# Mutating an antibody Fv against a DUF3775 domain-containing protein

The target was a DUF3775 domain-containing protein from Hyphomicrobiales: MLTLDPGKVCRIVARARALDTGRPENFPEDRARRELLEIIRTLNEREQVELVALCWVGRRTYAPEEWEEALSEARAAHSERTAEYLAGLPLLADCLEGGLARFGQGCSGFEDGNL

The starting Fv, numbered sequentially along each chain, was: VH: QVQLVQSGAEVKKPGSSVKVSCKASGYGAILYSAHWVRQAPGQGLEWIGYINVPMGLIEYNQKFKDKATITADESTNTAYMELSSLRSEDTAVYYCARRLVKGAYWGQGTLVTVSS VL: DIQMTQSPSTLSASVGDRVTITCSASSSVTDLHWYQQKPGKAPKLLIYTATNLASGVPARFSGSGSGTEFTLTISSLQPDDFATYYCHQPDGVIWTFGQGTKVEVK

Predicted structure:
Amino acid sequence: MLTLDPGKVCRIVARARALDTGRPENFPEDRARRELLEIIRTLNEREQVELVALCWVGRRTYAPEEWEEALSEARAAHSERTAEYLAGLPLLADCLEGGLARFGQGCSGFEDGNL
Amino acid sequence: QVQLVQSGAEVKKPGSSVKVSCKASGYGAILYSAHWVRQAPGQGLEWIGYINVPMGLIEYNQKFKDKATITADESTNTAYMELSSLRSEDTAVYYCARRLVKGAYWGQGTLVTVSS
Amino acid sequence: DIQMTQSPSTLSASVGDRVTITCSASSSVTDLHWYQQKPGKAPKLLIYTATNLASGVPARFSGSGSGTEFTLTISSLQPDDFATYYCHQPDGVIWTFGQGTKVEVK
Repeated sequence: MLTLDPGKVCRIVARARALDTGRPENFPEDRARRELLEIIRTLNEREQVELVALCWVGRRTYAPEEWEEALSEARAAHSERTAEYLAGLPLLADCLEGGLARFGQGCSGFEDGNL
Repeated sequence: QVQLVQSGAEVKKPGSSVKVSCKASGYGAILYSAHWVRQAPGQGLEWIGYINVPMGLIEYNQKFKDKATITADESTNTAYMELSSLRSEDTAVYYCARRLVKGAYWGQGTLVTVSS
Repeated sequence: DIQMTQSPSTLSASVGDRVTITCSASSSVTDLHWYQQKPGKAPKLLIYTATNLASGVPARFSGSGSGTEFTLTISSLQPDDFATYYCHQPDGVIWTFGQGTKVEVK
């Protein structure tokens, strides 16, 4: 069902977490958002579509049983602006972790910052 | 089972406007996107436009770009389509529909009649 | 936009006839649905993704085709089958429909 590498998701969670916790003293908010955007842009279309669907499951727009419906809608709406949508989501980290949890996965086994 | 329930029939005078609603209801229902389709009397199905609520994406058939305005309210699971500057030619049944992997799911339709 | 051309526009047939309706796309599509519509009713799904029979639809209905050419077949027309039929292309965010085929009593 979910085919996206949890390690890739968790690396994105780590970067998004910094934005969600406010302004780090060492990091302007607009730079951090641009870095997150660039990381998401390294993903192929399938991976970006799956991230969107995972966020929608995590924020409970879709149930986990509706995963194929979420993918279908995210794929239909996908464009060059998908990465900007993801990077601009409030609480992206919480949405992605929530989505992983609904598939029985989590980020507790991954160290941040390595990628 | 998710259902799309549309607002009731409307009779309007030329030059006025109408706002049709489409509400997702039933177990587990959340309205995250909607398509709007019209069918004039004796005519075929004609796509009007689409909204994706989470992404804030709205697309229109160019024919209807100056006629229809599509919006949604996430808190009430309701999509709306407003038709402006109504003419007799706008008399039609208006459907909302939801894309599914296995086809599409349709509302019951809303008849809008424009007459003097 | 992908244009959908449906043929014929009107078809006169008798109960028991084999009915064939075609739908051509201006470019290749990965998804194509067929609907039946009766007066005063919303479209009813018959076939999804070109070939799959929807739940509760009689086995006399079948779909075939891929790419740009698609066919709906009714193997032995029944009185309940006099209706209008539409093909539907749902790829991306823009939907297109064939213009419809009215199947009427001969």

Every structure and outcome here was predicted by computer, and none was measured in an experiment.

## Heavy-chain N to K at position 52

We began with heavy-chain N52 in CDR-H2, which only grazed target W56, E73 and A77. With lysine there, the Fv was predicted to bind much more weakly. No reliable bound structure emerged. A positive charge near target E73 might seem attractive, but the long side chain may have lacked room.

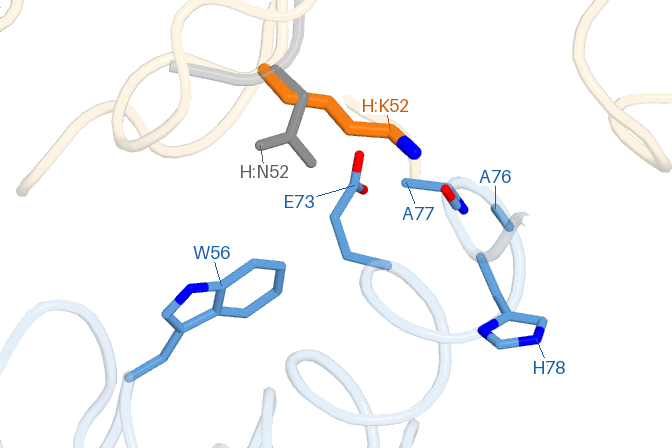
Heavy-chain N to K at position 52, laid onto the earlier pose near target W56, E73 and A77, with the old side chain gray, the new one orange and target residues blue. In every panel, a dashed line is a polar contact in that particular model; the description keeps to bonds found in a majority of the models.

## Heavy-chain L to Y at position 57

Further along that loop, heavy-chain L57 rested against target A77. Predicted affinity was far lower with tyrosine, and the complex could not be modelled with confidence. Perhaps a large ring fitted poorly against the small alanine on this helix.

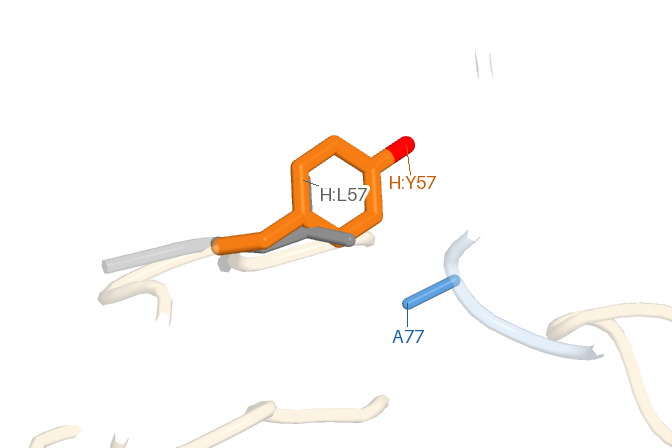
Heavy-chain L to Y at position 57, beside target A77.

## Heavy-chain P to F at position 54

Heavy-chain P54, also in CDR-H2, lay against target W56. Phenylalanine made predicted binding much weaker, again leaving the pose uncertain. Aromatic rings often pair well, but this rigid one may have been too bulky for the space.

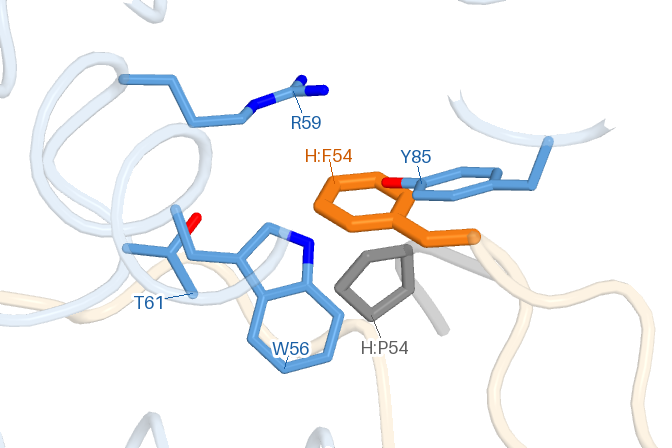
Heavy-chain P to F at position 54, near target W56, R59 and T61.

## Heavy-chain P to Q at position 54

This round gave the same proline, next to target W56, a glutamine replacement. The variant was predicted to bind more tightly and became the best design so far.

Heavy-chain Q54 kept the contact with target W56 and reached target T61, packing against it and forming a hydrogen bond. Heavy-chain N52 also gained a hydrogen bond to target E73. A flexible side chain with a polar tip probably suited this boundary between helix and loop better than a ring did.

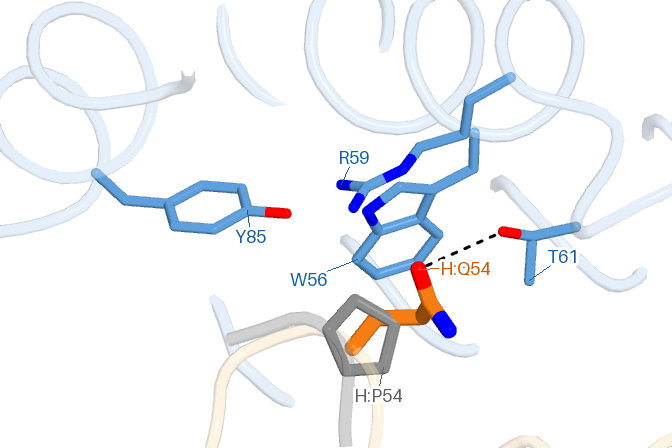
Heavy-chain P to Q at position 54, near target W56, R59 and T61.

## Heavy-chain S to L at position 33

In CDR-H1, heavy-chain S33 formed a hydrogen bond with target E73. Leucine gave a far lower predicted affinity, so serine stayed.

The leucine pressed against the glutamate but could not bond to it. Heavy-chain N52 lost its bond to that residue too, while heavy-chain Y32 and R99 came away from target Y62 and A76, respectively. Covering a charged group with hydrocarbon while removing its polar partners was probably costly.

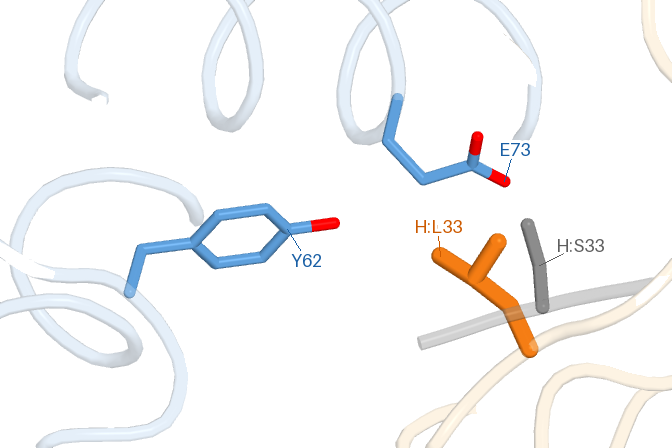
Heavy-chain S to L at position 33, with target Y62 and E73.

## Light-chain D to Y at position 31

Light-chain D31, in CDR-L1, had no consistent contact with the target. With tyrosine, predicted binding was stronger, and this mutation joined heavy-chain Q54 in the best design so far.

The new ring merely brushed target R75, too little to explain the gain. Removing a negative charge may have helped against a surface rich in glutamates.

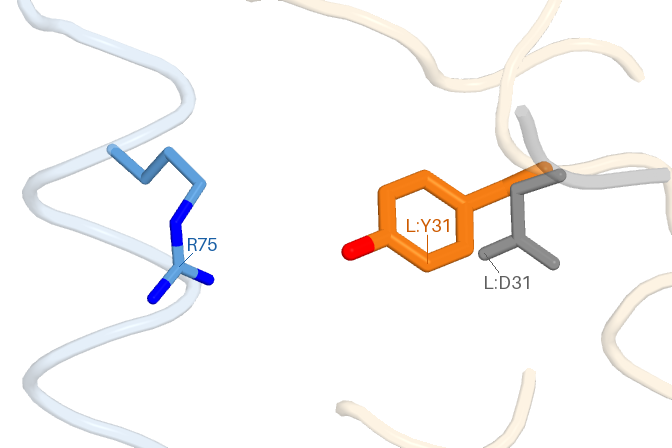
Light-chain D to Y at position 31, near target R75.

## Heavy-chain L to K at position 100

In CDR-H3, heavy-chain L100 leaned on target E69. Lysine left predicted affinity about the same and was not kept. It packed against the glutamate as leucine had, without a salt bridge. Putting opposite charges near each other did not ensure that they paired.

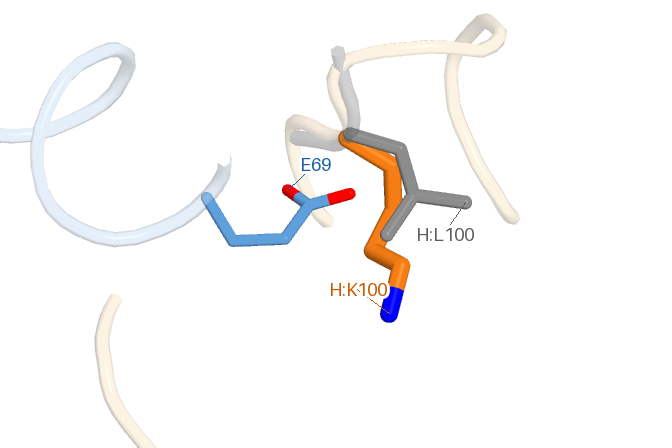
Heavy-chain L to K at position 100, beside target E69.

## Heavy-chain N to F at position 52

By this round, heavy-chain N52 was only lightly touching target W56 and E73. The phenylalanine variant was predicted to bind far more weakly than the best design so far.

The ring packed against both residues, but heavy-chain Q54 lost its contact with target W56. As with lysine, space may have been short, and a nonpolar ring offered the glutamate little.

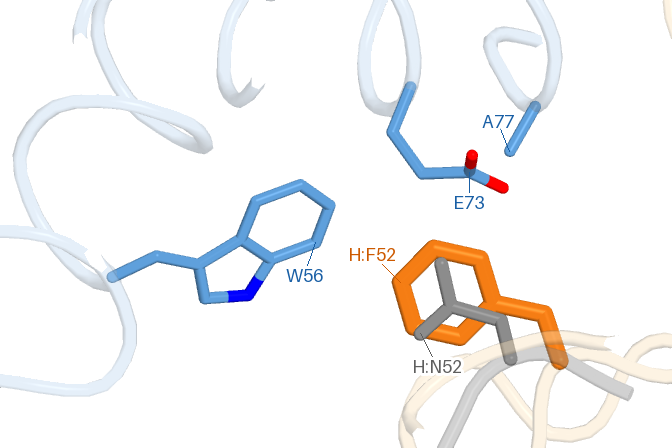
Heavy-chain N to F at position 52, among target W56, E73 and A77.

## Heavy-chain Y to R at position 32

Heavy-chain Y32, in CDR-H1, sat against T61 and Y62 in a target loop. Predicted affinity was higher with arginine, which was carried forward as the third mutation in the best design so far.

Heavy-chain R32 preserved that packing, added a hydrogen bond to the backbone of target T61 and formed a salt bridge with target E66. Its long stem could apparently stand in for the ring while its charged tip found polar partners.

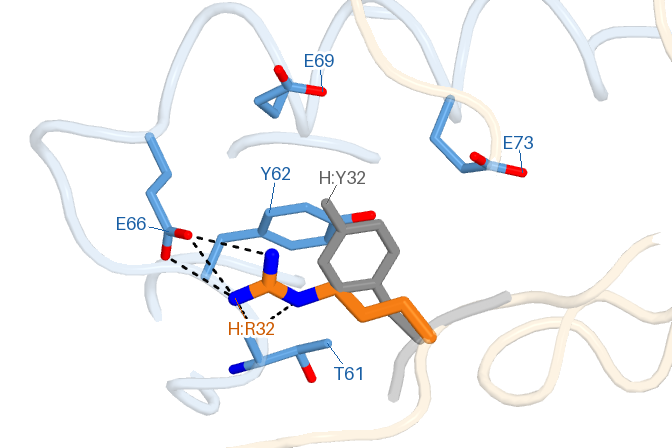
Heavy-chain Y to R at position 32, with target T61, Y62 and E66.

## Heavy-chain N to D at position 52

We then returned to heavy-chain N52 and its glancing contacts with target W56 and E73. Aspartate made predicted binding much weaker, and no dependable pose was found.

Aspartate is about the size of asparagine, so crowding could hardly explain this failure. More likely, it put a negative charge beside target E73 and removed a hydrogen-bond donor. The position seemed sensitive to both size and chemistry.

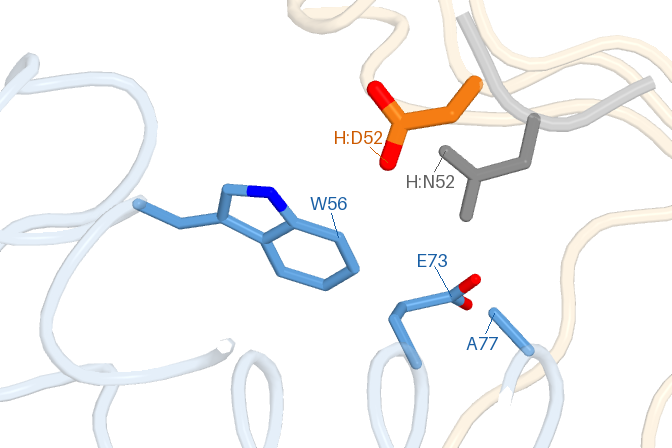
Heavy-chain N to D at position 52, near target W56, E73 and A77.

## Heavy-chain L to G at position 100

This mutation removed the side chain that heavy-chain L100 laid against target E69. Predicted binding was essentially unchanged, and leucine remained.

Glycine scarcely reached the glutamate. Next door, heavy-chain R99 traded its hydrogen bond to target S72 for packing against target S72 and E73. Either the leucine contributed little or this rearrangement made up for it.

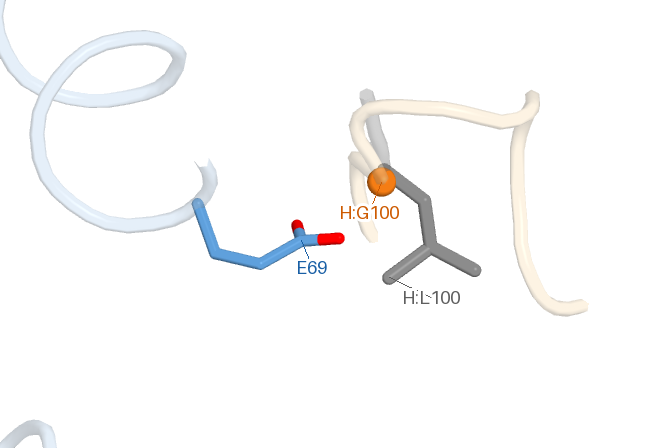
Heavy-chain L to G at position 100, beside target E69.

## Heavy-chain R to N at position 99

Heavy-chain R99, in CDR-H3, hydrogen-bonded to target S72 and lay against target A76. With asparagine, the Fv was predicted to bind much more weakly.

The shorter residue only skimmed target E69 and E73. Heavy-chain M55 and light-chain V93 both lost target A77, although the valine picked up target A76 and heavy-chain N52 bonded to target E73. The arginine's reach, and perhaps its charge, seemed to help seat the Fv on this helix.

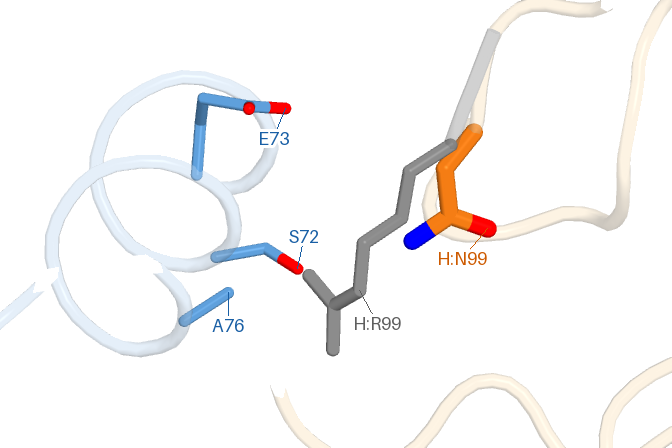
Heavy-chain R to N at position 99, with target S72, E73 and A76.

## Heavy-chain V to I at position 101

Also in CDR-H3, heavy-chain V101 nestled against target E68 and E69, with a backbone hydrogen bond to the latter. Isoleucine gave a similar predicted affinity and was not adopted. It kept those interactions and also touched target S72, but the extra carbon apparently added little on this polar surface.

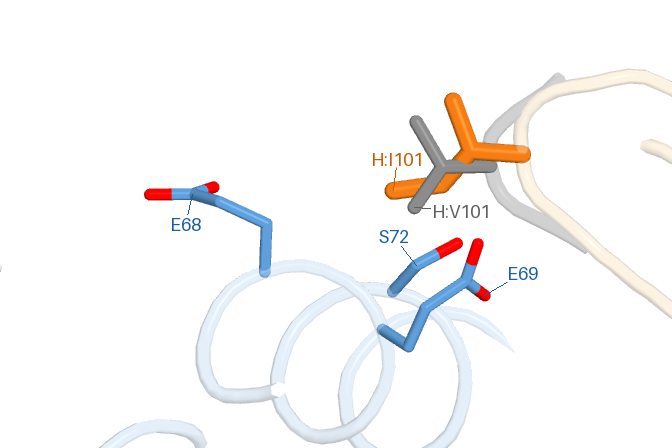
Heavy-chain V to I at position 101, against target E68, E69 and S72.

## Heavy-chain Y to N at position 50

Heavy-chain Y50, in CDR-H2, formed a hydrogen bond with target E73. Predicted binding was weaker with asparagine, so tyrosine stayed.

The asparagine, probably too short, made no lasting target contact. Heavy-chain M55 and light-chain V93 slipped off target A77, and heavy-chain R99 off target A76, suggesting that the tyrosine also supported nearby packing.

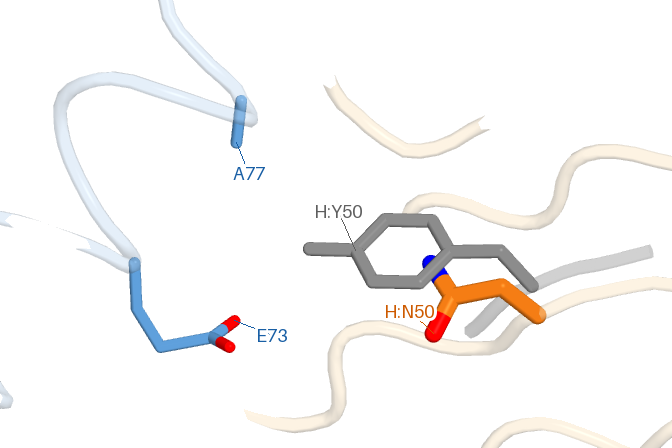
Heavy-chain Y to N at position 50, with target E73 and A77.

## Heavy-chain L to I at position 100

Here heavy-chain L100, resting on target E69, became its isomer isoleucine. Predicted affinity hardly moved, and the best design so far stood. Isoleucine made only faint contact with the glutamate. Taken with lysine and glycine, it suggested that this side chain mattered little.

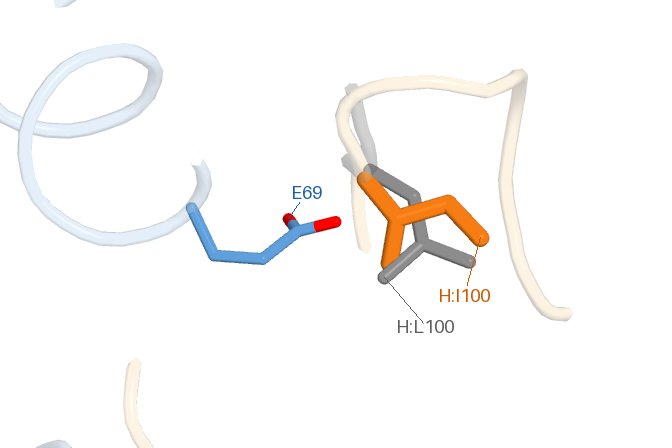
Heavy-chain L to I at position 100, beside target E69.

## Heavy-chain N to F at position 52, alongside R32

Heavy-chain N52, still just grazing target W56 and E73, was again changed to phenylalanine, now with heavy-chain R32 present. Once more, predicted binding was far weaker.

The ring packed against both target residues, while heavy-chain Q54 lost its packing on target W56 and its hydrogen bonds to target R59 and T61. The added bulk seemed to displace a more useful neighbour.

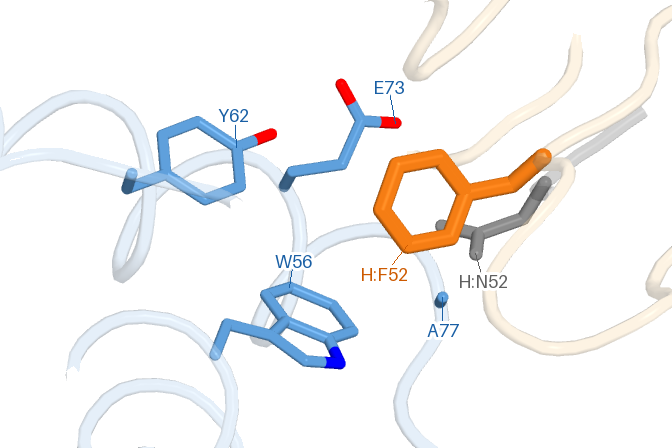
Heavy-chain N to F at position 52, among target W56, Y62, E73 and A77.

## What the predictions favored

The best design overall combined heavy-chain P to Q at position 54, light-chain D to Y at position 31 and heavy-chain Y to R at position 32. It had a confidently modelled interface and was predicted to bind much more tightly than the starting Fv.

Its sequence was: VH: QVQLVQSGAEVKKPGSSVKVSCKASGYGAILRSAHWVRQAPGQGLEWIGYINVQMGLIEYNQKFKDKATITADESTNTAYMELSSLRSEDTAVYYCARRLVKGAYWGQGTLVTVSS VL: DIQMTQSPSTLSASVGDRVTITCSASSSVTYLHWYQQKPGKAPKLLIYTATNLASGVPARFSGSGSGTEFTLTISSLQPDDFATYYCHQPDGVIWTFGQGTKVEVK

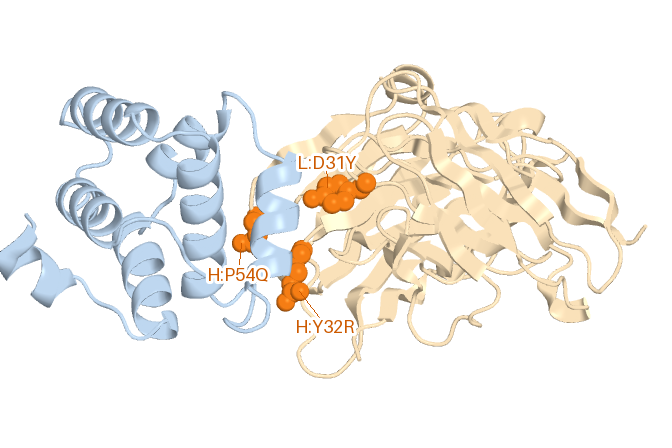
The final complex, with the target pale blue, the binder pale orange and the mutated side chains as orange spheres.

Around target E73, the predictions favored hydrogen-bond donors of the right length: serine at heavy-chain position 33 and tyrosine at 50, with a small, neutral asparagine at 52. Along the same helix, they favored a long arginine at heavy-chain position 99, and nonpolar packing on target A77 from heavy-chain M55 and L57 and light-chain V93.

Toward the target loop holding T61 and E66, they favored side chains that both pack and bond: arginine at heavy-chain position 32 and glutamine at 54. Tyrosine was preferred to aspartate at light-chain position 31, for unclear reasons. Heavy-chain position 100 tolerated every replacement tried, and 101 accepted valine or isoleucine.

The predictions argued against large rings at heavy-chain positions 52, 54 and 57, either charge at 52, leucine at 33, and shortening 50 or 99. Extra contact seemed to help most when it matched the target's chemistry and left neighbouring interactions intact.